# Reading the interface between a nanobody and a YdhG-like protein

The starting design is a 116-residue nanobody (VHH) modelled against a YdhG-like domain-containing protein from the Terrabacteria group. It sits across a patch of target helices and neighboring loops.

Target sequence: METFEEFLETIENPDHREQTKKVLDWVSESYPELGQRIGWNQPMFTHHGTFILAFSTSKKHLAVSPEKAGIDYFADEIRKAGHDHSKMLVRFPWGKPVDYELLGKMIEFNIKDKAECTTFWRK

Starting design: QLQLVESGGGLVQAGGSLRLSCTASGSADTMGWFRQGPGKEREFVAVIRLTIDRIYYVDSVKGRFTISRDNAKNTLYLQMNSLKSEDTAVYYCAARFYSLARWAYWGKGTRVTVSS

Computed backbone of the complex, before any changes:
Amino acid sequence: METFEEFLETIENPDHREQTKKVLDWVSESYPELGQRIGWNQPMFTHHGTFILAFSTSKKHLAVSPEKAGIDYFADEIRKAGHDHSKMLVRFPWGKPVDYELLGKMIEFNIKDKAECTTFWRK
Amino acid sequence: QLQLVESGGGLVQAGGSLRLSCTASGSADTMGWFRQGPGKEREFVAVIRLTIDRIYYVDSVKGRFTISRDNAKNTLYLQMNSLKSEDTAVYYCAARFYSLARWAYWGKGTRVTVSS
Repeated sequence: METFEEFLETIENPDHREQTKKVLDWVSESYPELGQRIGWNQPMFTHHGTFILAFSTSKKHLAVSPEKAGIDYFADEIRKAGHDHSKMLVRFPWGKPVDYELLGKMIEFNIKDKAECTTFWRK
Repeated sequence: QLQLVESGGGLVQAGGSLRLSCTASGSADTMGWFRQGPGKEREFVAVIRLTIDRIYYVDSVKGRFTISRDNAKNTLYLQMNSLKSEDTAVYYCAARFYSLARWAYWGKGTRVTVSS
């Protein structure tokens, strides 16, 4: 798998595929300075060689990862918004709106916090 | 509703310089410049993300273009040096808030023509 379009084609439910495409397009259009790649069969956004944000899907949700540090930094906001989350992921159930304001905050947090990062992942 | 007005476009010889201005009627979280060349899609040029105090450029203009802002005048600038014919485009100022999808506010554009 080498492209976001190939990833989208793996999503069987057409409503899930459409929502996922809208979210990926939103990131691309809102943050045109980010690079795009596939890692672990997941769409990833990067900034000058560092990981910023990744998406994955299941039958129940669209998941987003800003690394553990991103989850930790926004933990109170994630809980106040009522989002399901783990140490590495925030989950948006299909059929419910995606929290684009949180996505933007996580992206911009990582862009700034990783400005001096020389490796793909935080150490 | 935020309003954006560009100025400073014109005809310039290759190797020359222009400074574009964009006056905003208020503040935004992010401001930037996009351009649309003849027969092409609109493309990103430069962004200033005011919430994190960071500036980014498309690779083709790095080292030649400088984005800056005068906060007191709510004015965004694009200093364009070492202009090339491929820089010929309509240049658009744009603005964004976290609470809104994408780049919600656009100026009408200012035309830049670079002649050989």

Residues are numbered sequentially along each chain, without an antibody numbering scheme. In the binder's CDR2 loop, R49 forms salt bridges with target E33 and E108, T51 hydrogen-bonds to target E108, and I52 rests on the helix carrying target E108, I111 and K112. Binder Y56 lies against target E33, H47 and I111, while F44 in the binder's framework covers target P32. From CDR3, binder R96 meets target S30 and Y31, binder Y98 lies along the target helix from E101 to E108, and binder W103 hydrogen-bonds to the backbone of target E29.

All structures here are predicted, and every outcome reflects a calculation on the modelled interface rather than a measurement. Mutations are always in the binder, and each design is built from and compared with the template, the best design so far.

## R49A

Problem: What happens when R49A cuts a long, charged CDR2 side chain back to a methyl group?

Solution: The mutation is disfavored by the calculation. Besides its salt bridges, binder R49 hydrogen-bonds to the backbone of target S30 and leans on target Y31. Alanine has neither the charge nor the reach for this, a likely reason the design cannot be placed reliably on the target.

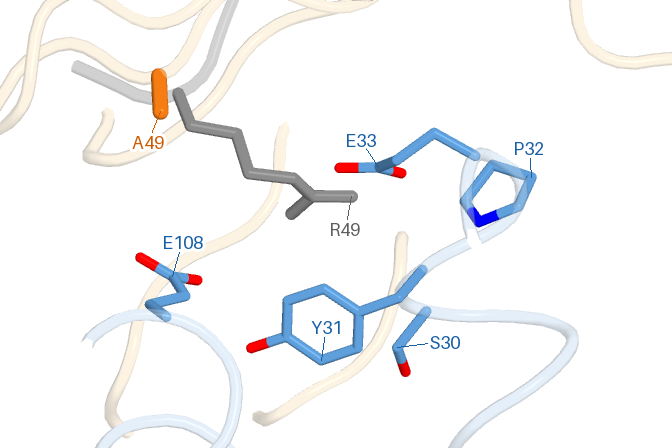
R49A overlaid on the template's pose near target S30, Y31, E33 and E108, with the old side chain gray, the new one orange and target residues blue. Dashes in these pictures mark polar contacts in a single prediction; only those that persist from model to model count as bonds in the text.

## R49K

Problem: R49K keeps a positive charge at the same position. How does it compare?

Solution: Lysine is also predicted to destabilize the complex, and no dependable binding geometry emerges. Charge alone therefore seems insufficient. Arginine's flat guanidinium group donates hydrogen bonds in several directions, probably joining the target's S30 backbone and nearby glutamates in a way lysine's amine cannot. R49 stays.

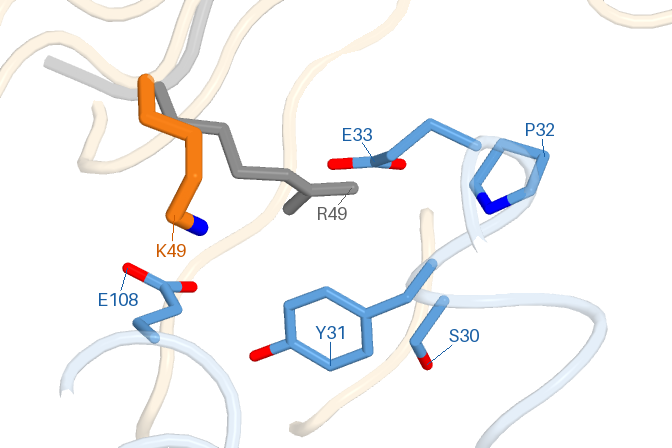
R49K overlaid on the template's pose, with target S30, Y31, E33 and E108.

## R54W

Problem: What is the effect of R54W, which puts a large aromatic ring in CDR2?

Solution: The calculation is essentially indifferent, so the template stands. Binder R54 only grazes target K112 and A115, whereas tryptophan settles against target H47, I111 and A115. Binder I52 gains a backbone hydrogen bond with target K112 but leaves target I111, and binder R49 loses its salt bridge to target E108. The gains and losses may cancel.

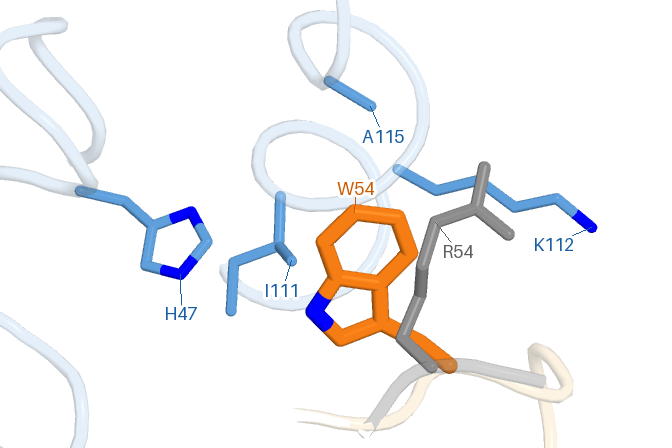
R54W beside target H47, I111, K112 and A115.

## R49V and I52W

Problem: R49V shrinks one CDR2 side chain while I52W enlarges another. How does the pair fare?

Solution: The design is disfavored, and its placement is uncertain. Valine cannot reproduce the polar bonds of binder R49, and tryptophan may be too bulky where binder I52 meets target E108, I111 and K112. The earlier substitutions suggest that losing R49 could suffice, so the effect of I52W remains unknown.

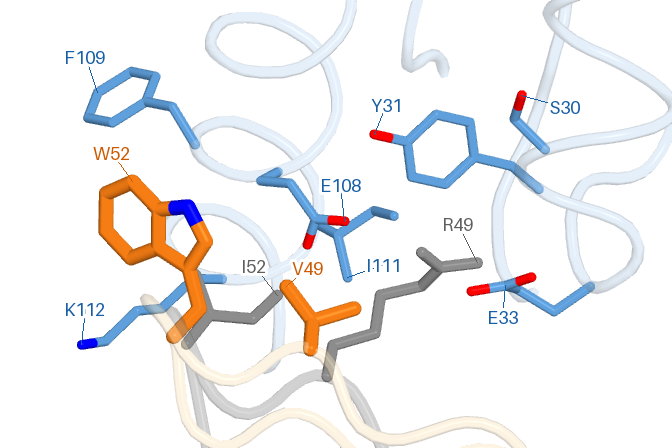
R49V and I52W among target S30, Y31, E33, E108, I111 and K112.

## R96Q and W103Y

Problem: In CDR3, R96Q removes a charge and W103Y installs a smaller ring. What follows?

Solution: Predicted stability stays about the same, and neither mutation is kept. Glutamine gives up arginine's hydrogen bond and packing with target Y31, but still touches target S30 and now hydrogen-bonds to it. Tyrosine rests against target E29, whose backbone tryptophan had bonded. The salt bridge from binder R49 to target E108 again disappears without a net penalty, suggesting that it is dispensable.

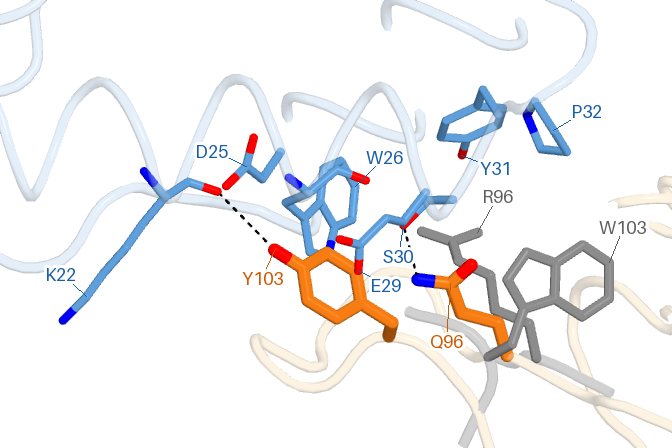
R96Q and W103Y near target W26, E29, S30 and Y31.

## I52L

Problem: I52L exchanges isoleucine for its isomer. Does the calculation distinguish them?

Solution: It does, and leucine is disfavored. Binder I52 fits against target E108, I111 and K112, while the leucine design has no trustworthy pose to inspect. Isoleucine branches closer to the backbone, so side-chain shape may matter here beyond hydrophobicity.

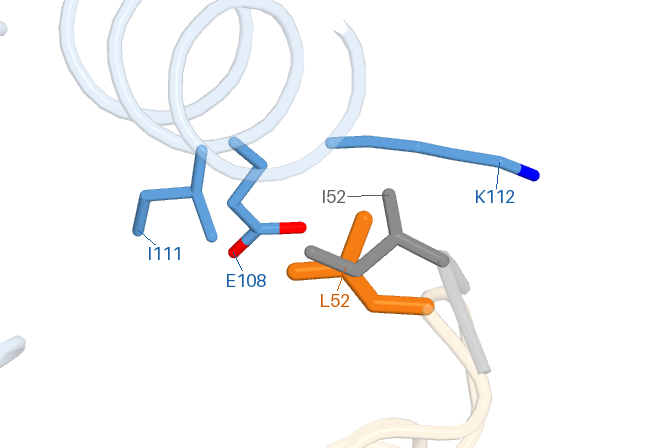
I52L against target E108, I111 and K112.

## Y98L

Problem: How does the complex respond when Y98L replaces a CDR3 ring with an aliphatic side chain?

Solution: The mutation is predicted to stabilize the complex, and this design becomes the template. Tyrosine spreads over target E101, G104, K105 and E108, hydrogen-bonding to the last, whereas leucine concentrates on target G104. Glycine leaves a shallow hollow on a helix surface, and leucine may fit it well enough to outweigh the lost bond.

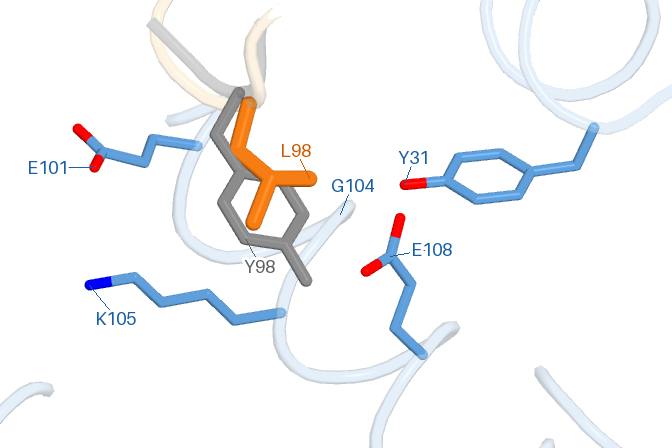
Y98L with target E101, G104, K105 and E108.

## R54I

Problem: What does R54I, a branched hydrophobic replacement in CDR2, do to the new template?

Solution: It makes little predicted difference and is not retained. Isoleucine reaches target I111, where arginine merely brushed target K112 and A115. Meanwhile, binder Y56 slips off target I111 and binder R96 off target S30. As with tryptophan, added packing at position 54 seems to be offset elsewhere.

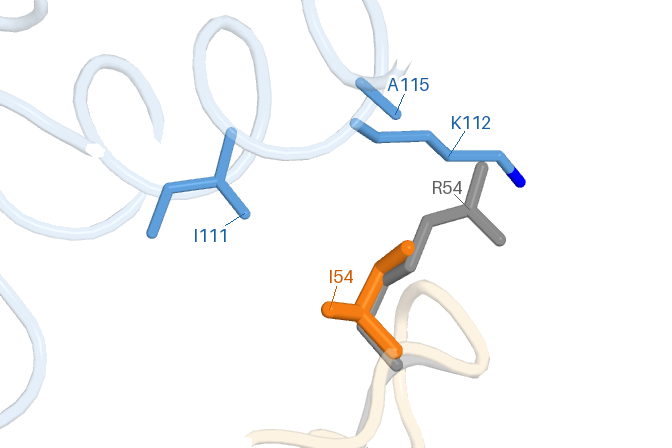
R54I near target I111, K112 and A115.

## A101R

Problem: A101R introduces a long, positive side chain into CDR3. What is the outcome?

Solution: The calculation strongly disfavors it and finds no convincing placement. In the template, binder A101 makes backbone hydrogen bonds with target W26 and S30. With the loop so close to the target helix, there is probably no room for arginine.

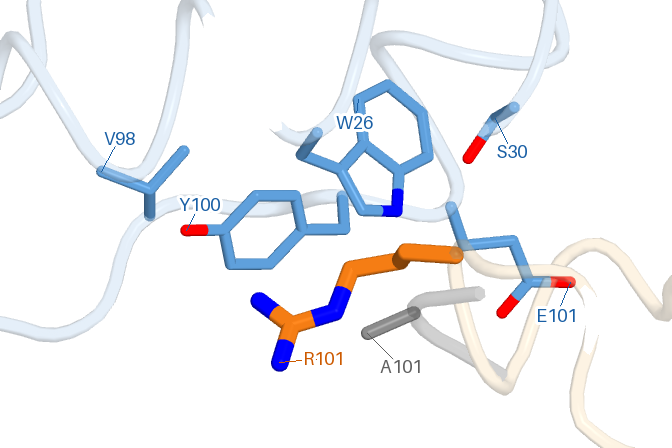
A101R overlaid on the template's pose, with target W26, S30, Y100 and E101.

## R96E and R102N

Problem: R96E reverses one CDR3 charge and R102N neutralizes another. How does the design compare?

Solution: A large destabilization is predicted, with the binding geometry unresolved. In this template, binder R96 contacts target S30 and Y31 and forms a salt bridge with target E108, while binder R102 only skims target W26, E29 and S30. Glutamate at 96 could be repelled by target E108, although the paired mutations cannot be separated.

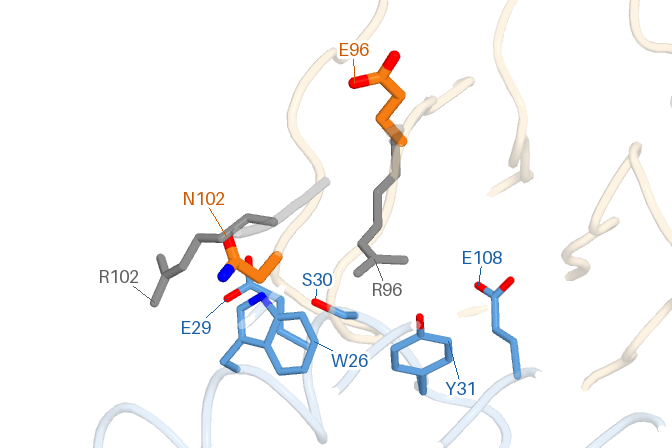
R96E and R102N overlaid on the template's pose, with target W26, E29, S30, Y31 and E108.

## R49K and S99G

Problem: What happens when R49K is combined with S99G, which allows CDR3 more backbone freedom?

Solution: This pair is heavily disfavored and yields no reliable pose. Lysine again replaces the arginine that links target S30, Y31, E33 and E108. Binder S99 has only a glancing contact with target E101, so any additional cost from glycine might come from loosening the loop, but no design tests it alone.

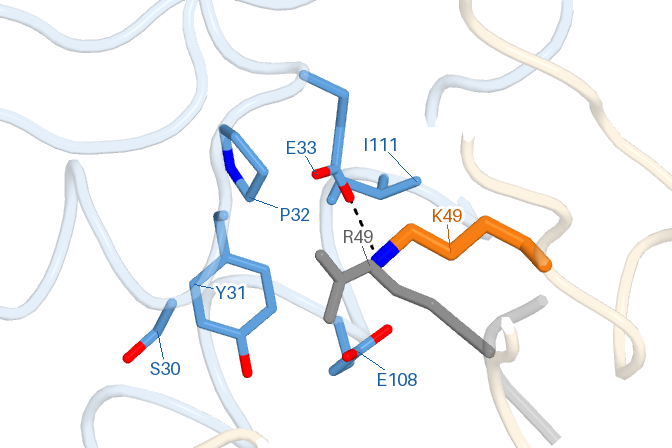
R49K with target S30, Y31, E33, E108 and I111.

## R96Y

Problem: R96Y trades a positive CDR3 side chain for a neutral aromatic one. Which does the calculation prefer?

Solution: Tyrosine is favored by a wide margin and joins Y98L in the template. It keeps the packing against target S30 and Y31, hydrogen-bonds to S30 instead of Y31, and gives up the salt bridge to target E108. Elsewhere, binder F44 gains contact with target E33, and binder A101 nestles against target W26 and Y100. The ring may help seat the whole nanobody more snugly.

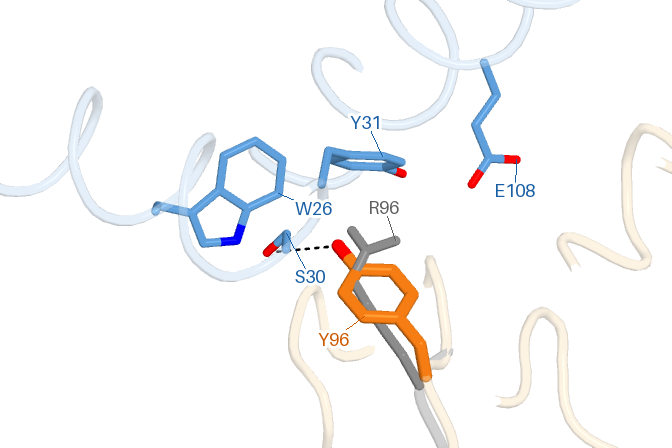
R96Y among target W26, S30, Y31 and E108.

## A101G

Problem: What is the effect of removing a methyl group from CDR3 with A101G?

Solution: Glycine is predicted to destabilize the complex. The backbone hydrogen bond with target W26 survives, but alanine's packing against target W26 and Y100 is gone. Together with A101R, this suggests a small niche that a methyl group fills well. Alanine stays.

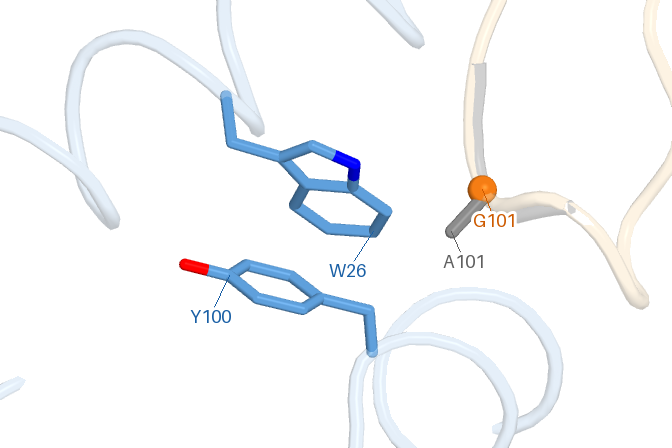
A101G beside target W26 and Y100.

## Y96L and L98Y

Problem: Y96L and L98Y make tyrosine and leucine change places. Does their order matter?

Solution: The swap is strongly disfavored by the calculation. Leucine at 96 touches target S30 but loses the hydrogen bond there and the contact with target Y31. Tyrosine at 98 keeps leucine's contacts with target G104 and E108, adding target E101 and a hydrogen bond to E108. Binder F44 also leaves target E33, and binder W103 loses a bond to the target S30 backbone. Each mutation removes a residue favored earlier, so both plausibly contribute.

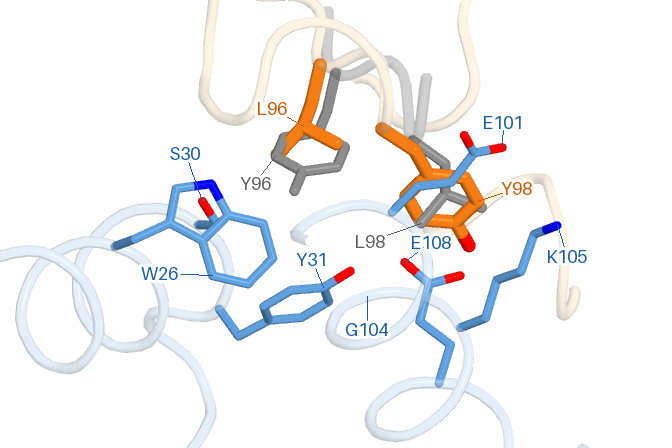
Y96L and L98Y with target S30, Y31, E101, G104 and E108.

## T30S and L50F

Problem: T30S trims a CDR1 side chain and L50F adds a ring to CDR2. How does this design fare?

Solution: The calculation favors the pair, and both enter the template. Direct contacts do not explain why: binder position 30 hardly reaches target E108 in either form, and position 50 has no consistent partner on the target. Elsewhere, binder F34 gains contact with target P32 and binder L98 with target K105, while binder R49 loses its salt bridge to target E108. The loops may settle differently, but neither mutation can be credited alone.

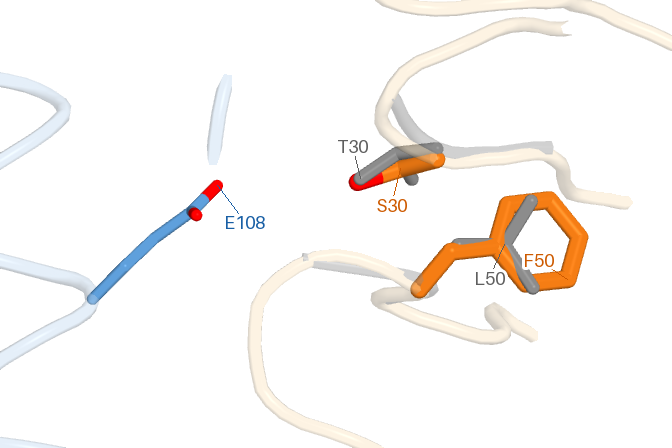
T30S and L50F with target E108.

## V47L

Problem: What does V47L do by lengthening a side chain just before CDR2?

Solution: The prediction is about level, so valine remains. Leucine packs against target P32 and E33, where valine scarcely reached E33. However, binder F34, F44 and Y56 lose their contacts with target P32, E33 and I111, respectively. The longer side chain appears to take over surface its neighbors already cover.

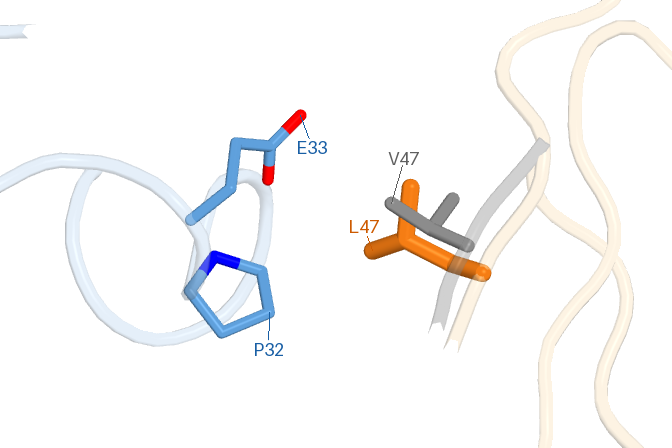
V47L beside target P32 and E33.

## I52V and L98D

Problem: I52V shortens a CDR2 side chain and L98D puts a carboxylate in CDR3. What results?

Solution: Together they are predicted to destabilize the complex severely. Valine keeps contact with target E108 and K112 but no longer reaches target I111. Aspartate replaces leucine's packing along target G104, K105 and E108 with a negative charge close to that glutamate. Binder Y96 also loses its packing with target Y31, as does binder A101 with target Y100. Repulsion is a likely contributor, though its share is not isolated.

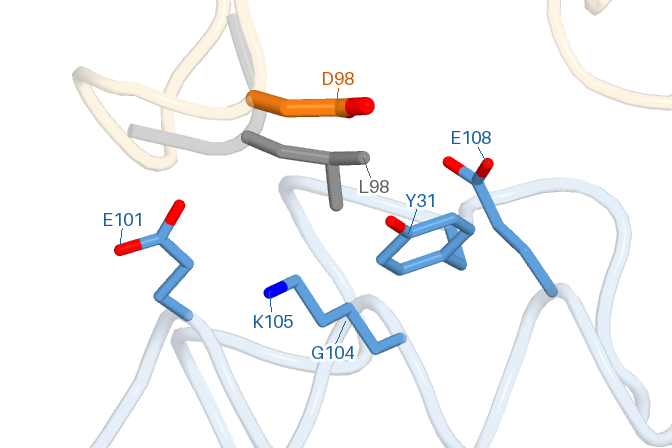
L98D near target Y31, E101, G104, K105 and E108.

## The final design

The best design carries T30S, L50F, R96Y and Y98L. The calculation favors it strongly over the starting design, and its interface is predicted with confidence.

Final sequence: QLQLVESGGGLVQAGGSLRLSCTASGSADSMGWFRQGPGKEREFVAVIRFTIDRIYYVDSVKGRFTISRDNAKNTLYLQMNSLKSEDTAVYYCAAYFLSLARWAYWGKGTRVTVSS

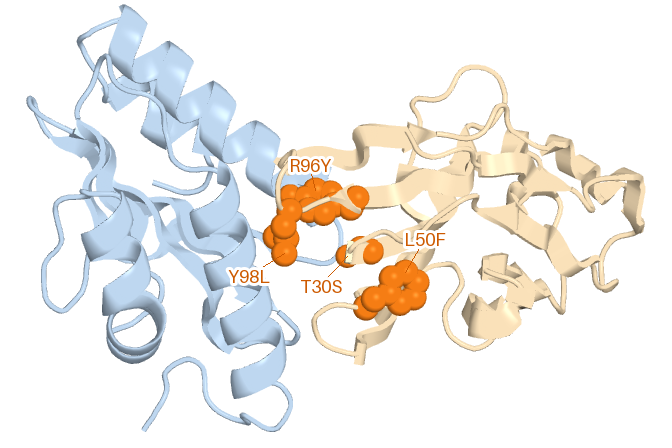
The whole final complex, with the target pale blue, the binder pale orange and the side chains that differ from the start as orange spheres.

## What this target wants from a binder

In CDR2, the predictions favor arginine at 49, where it engages the target's S30 backbone, Y31 and E33. Its salt bridge to target E108 appears optional. Isoleucine is preferred at 52, against target E108, I111 and K112. Binder F44, T51 and Y56 supply supporting contacts, although no mutation tests them.

In CDR3, the predictions favor tyrosine at 96 against target S30 and Y31, leucine at 98 over target G104, and alanine at 101 beside target W26 and Y100. Binder W103 adds hydrogen bonds to the nearby target backbone. Outside the main contacts, binder S30 and F50 are favored as a pair, while extra hydrophobic packing at binder positions 47 and 54 brings no predicted gain.

The calculations argue against replacing binder R49, even with lysine, moving the branch at 52, or putting glycine or arginine at 101. Acidic residues at 96 or 98, near target E108, also look unfavorable, though that evidence comes from paired mutations. Overall, the predictions favor a well-placed arginine surrounded by side chains shaped to fit the target's helices.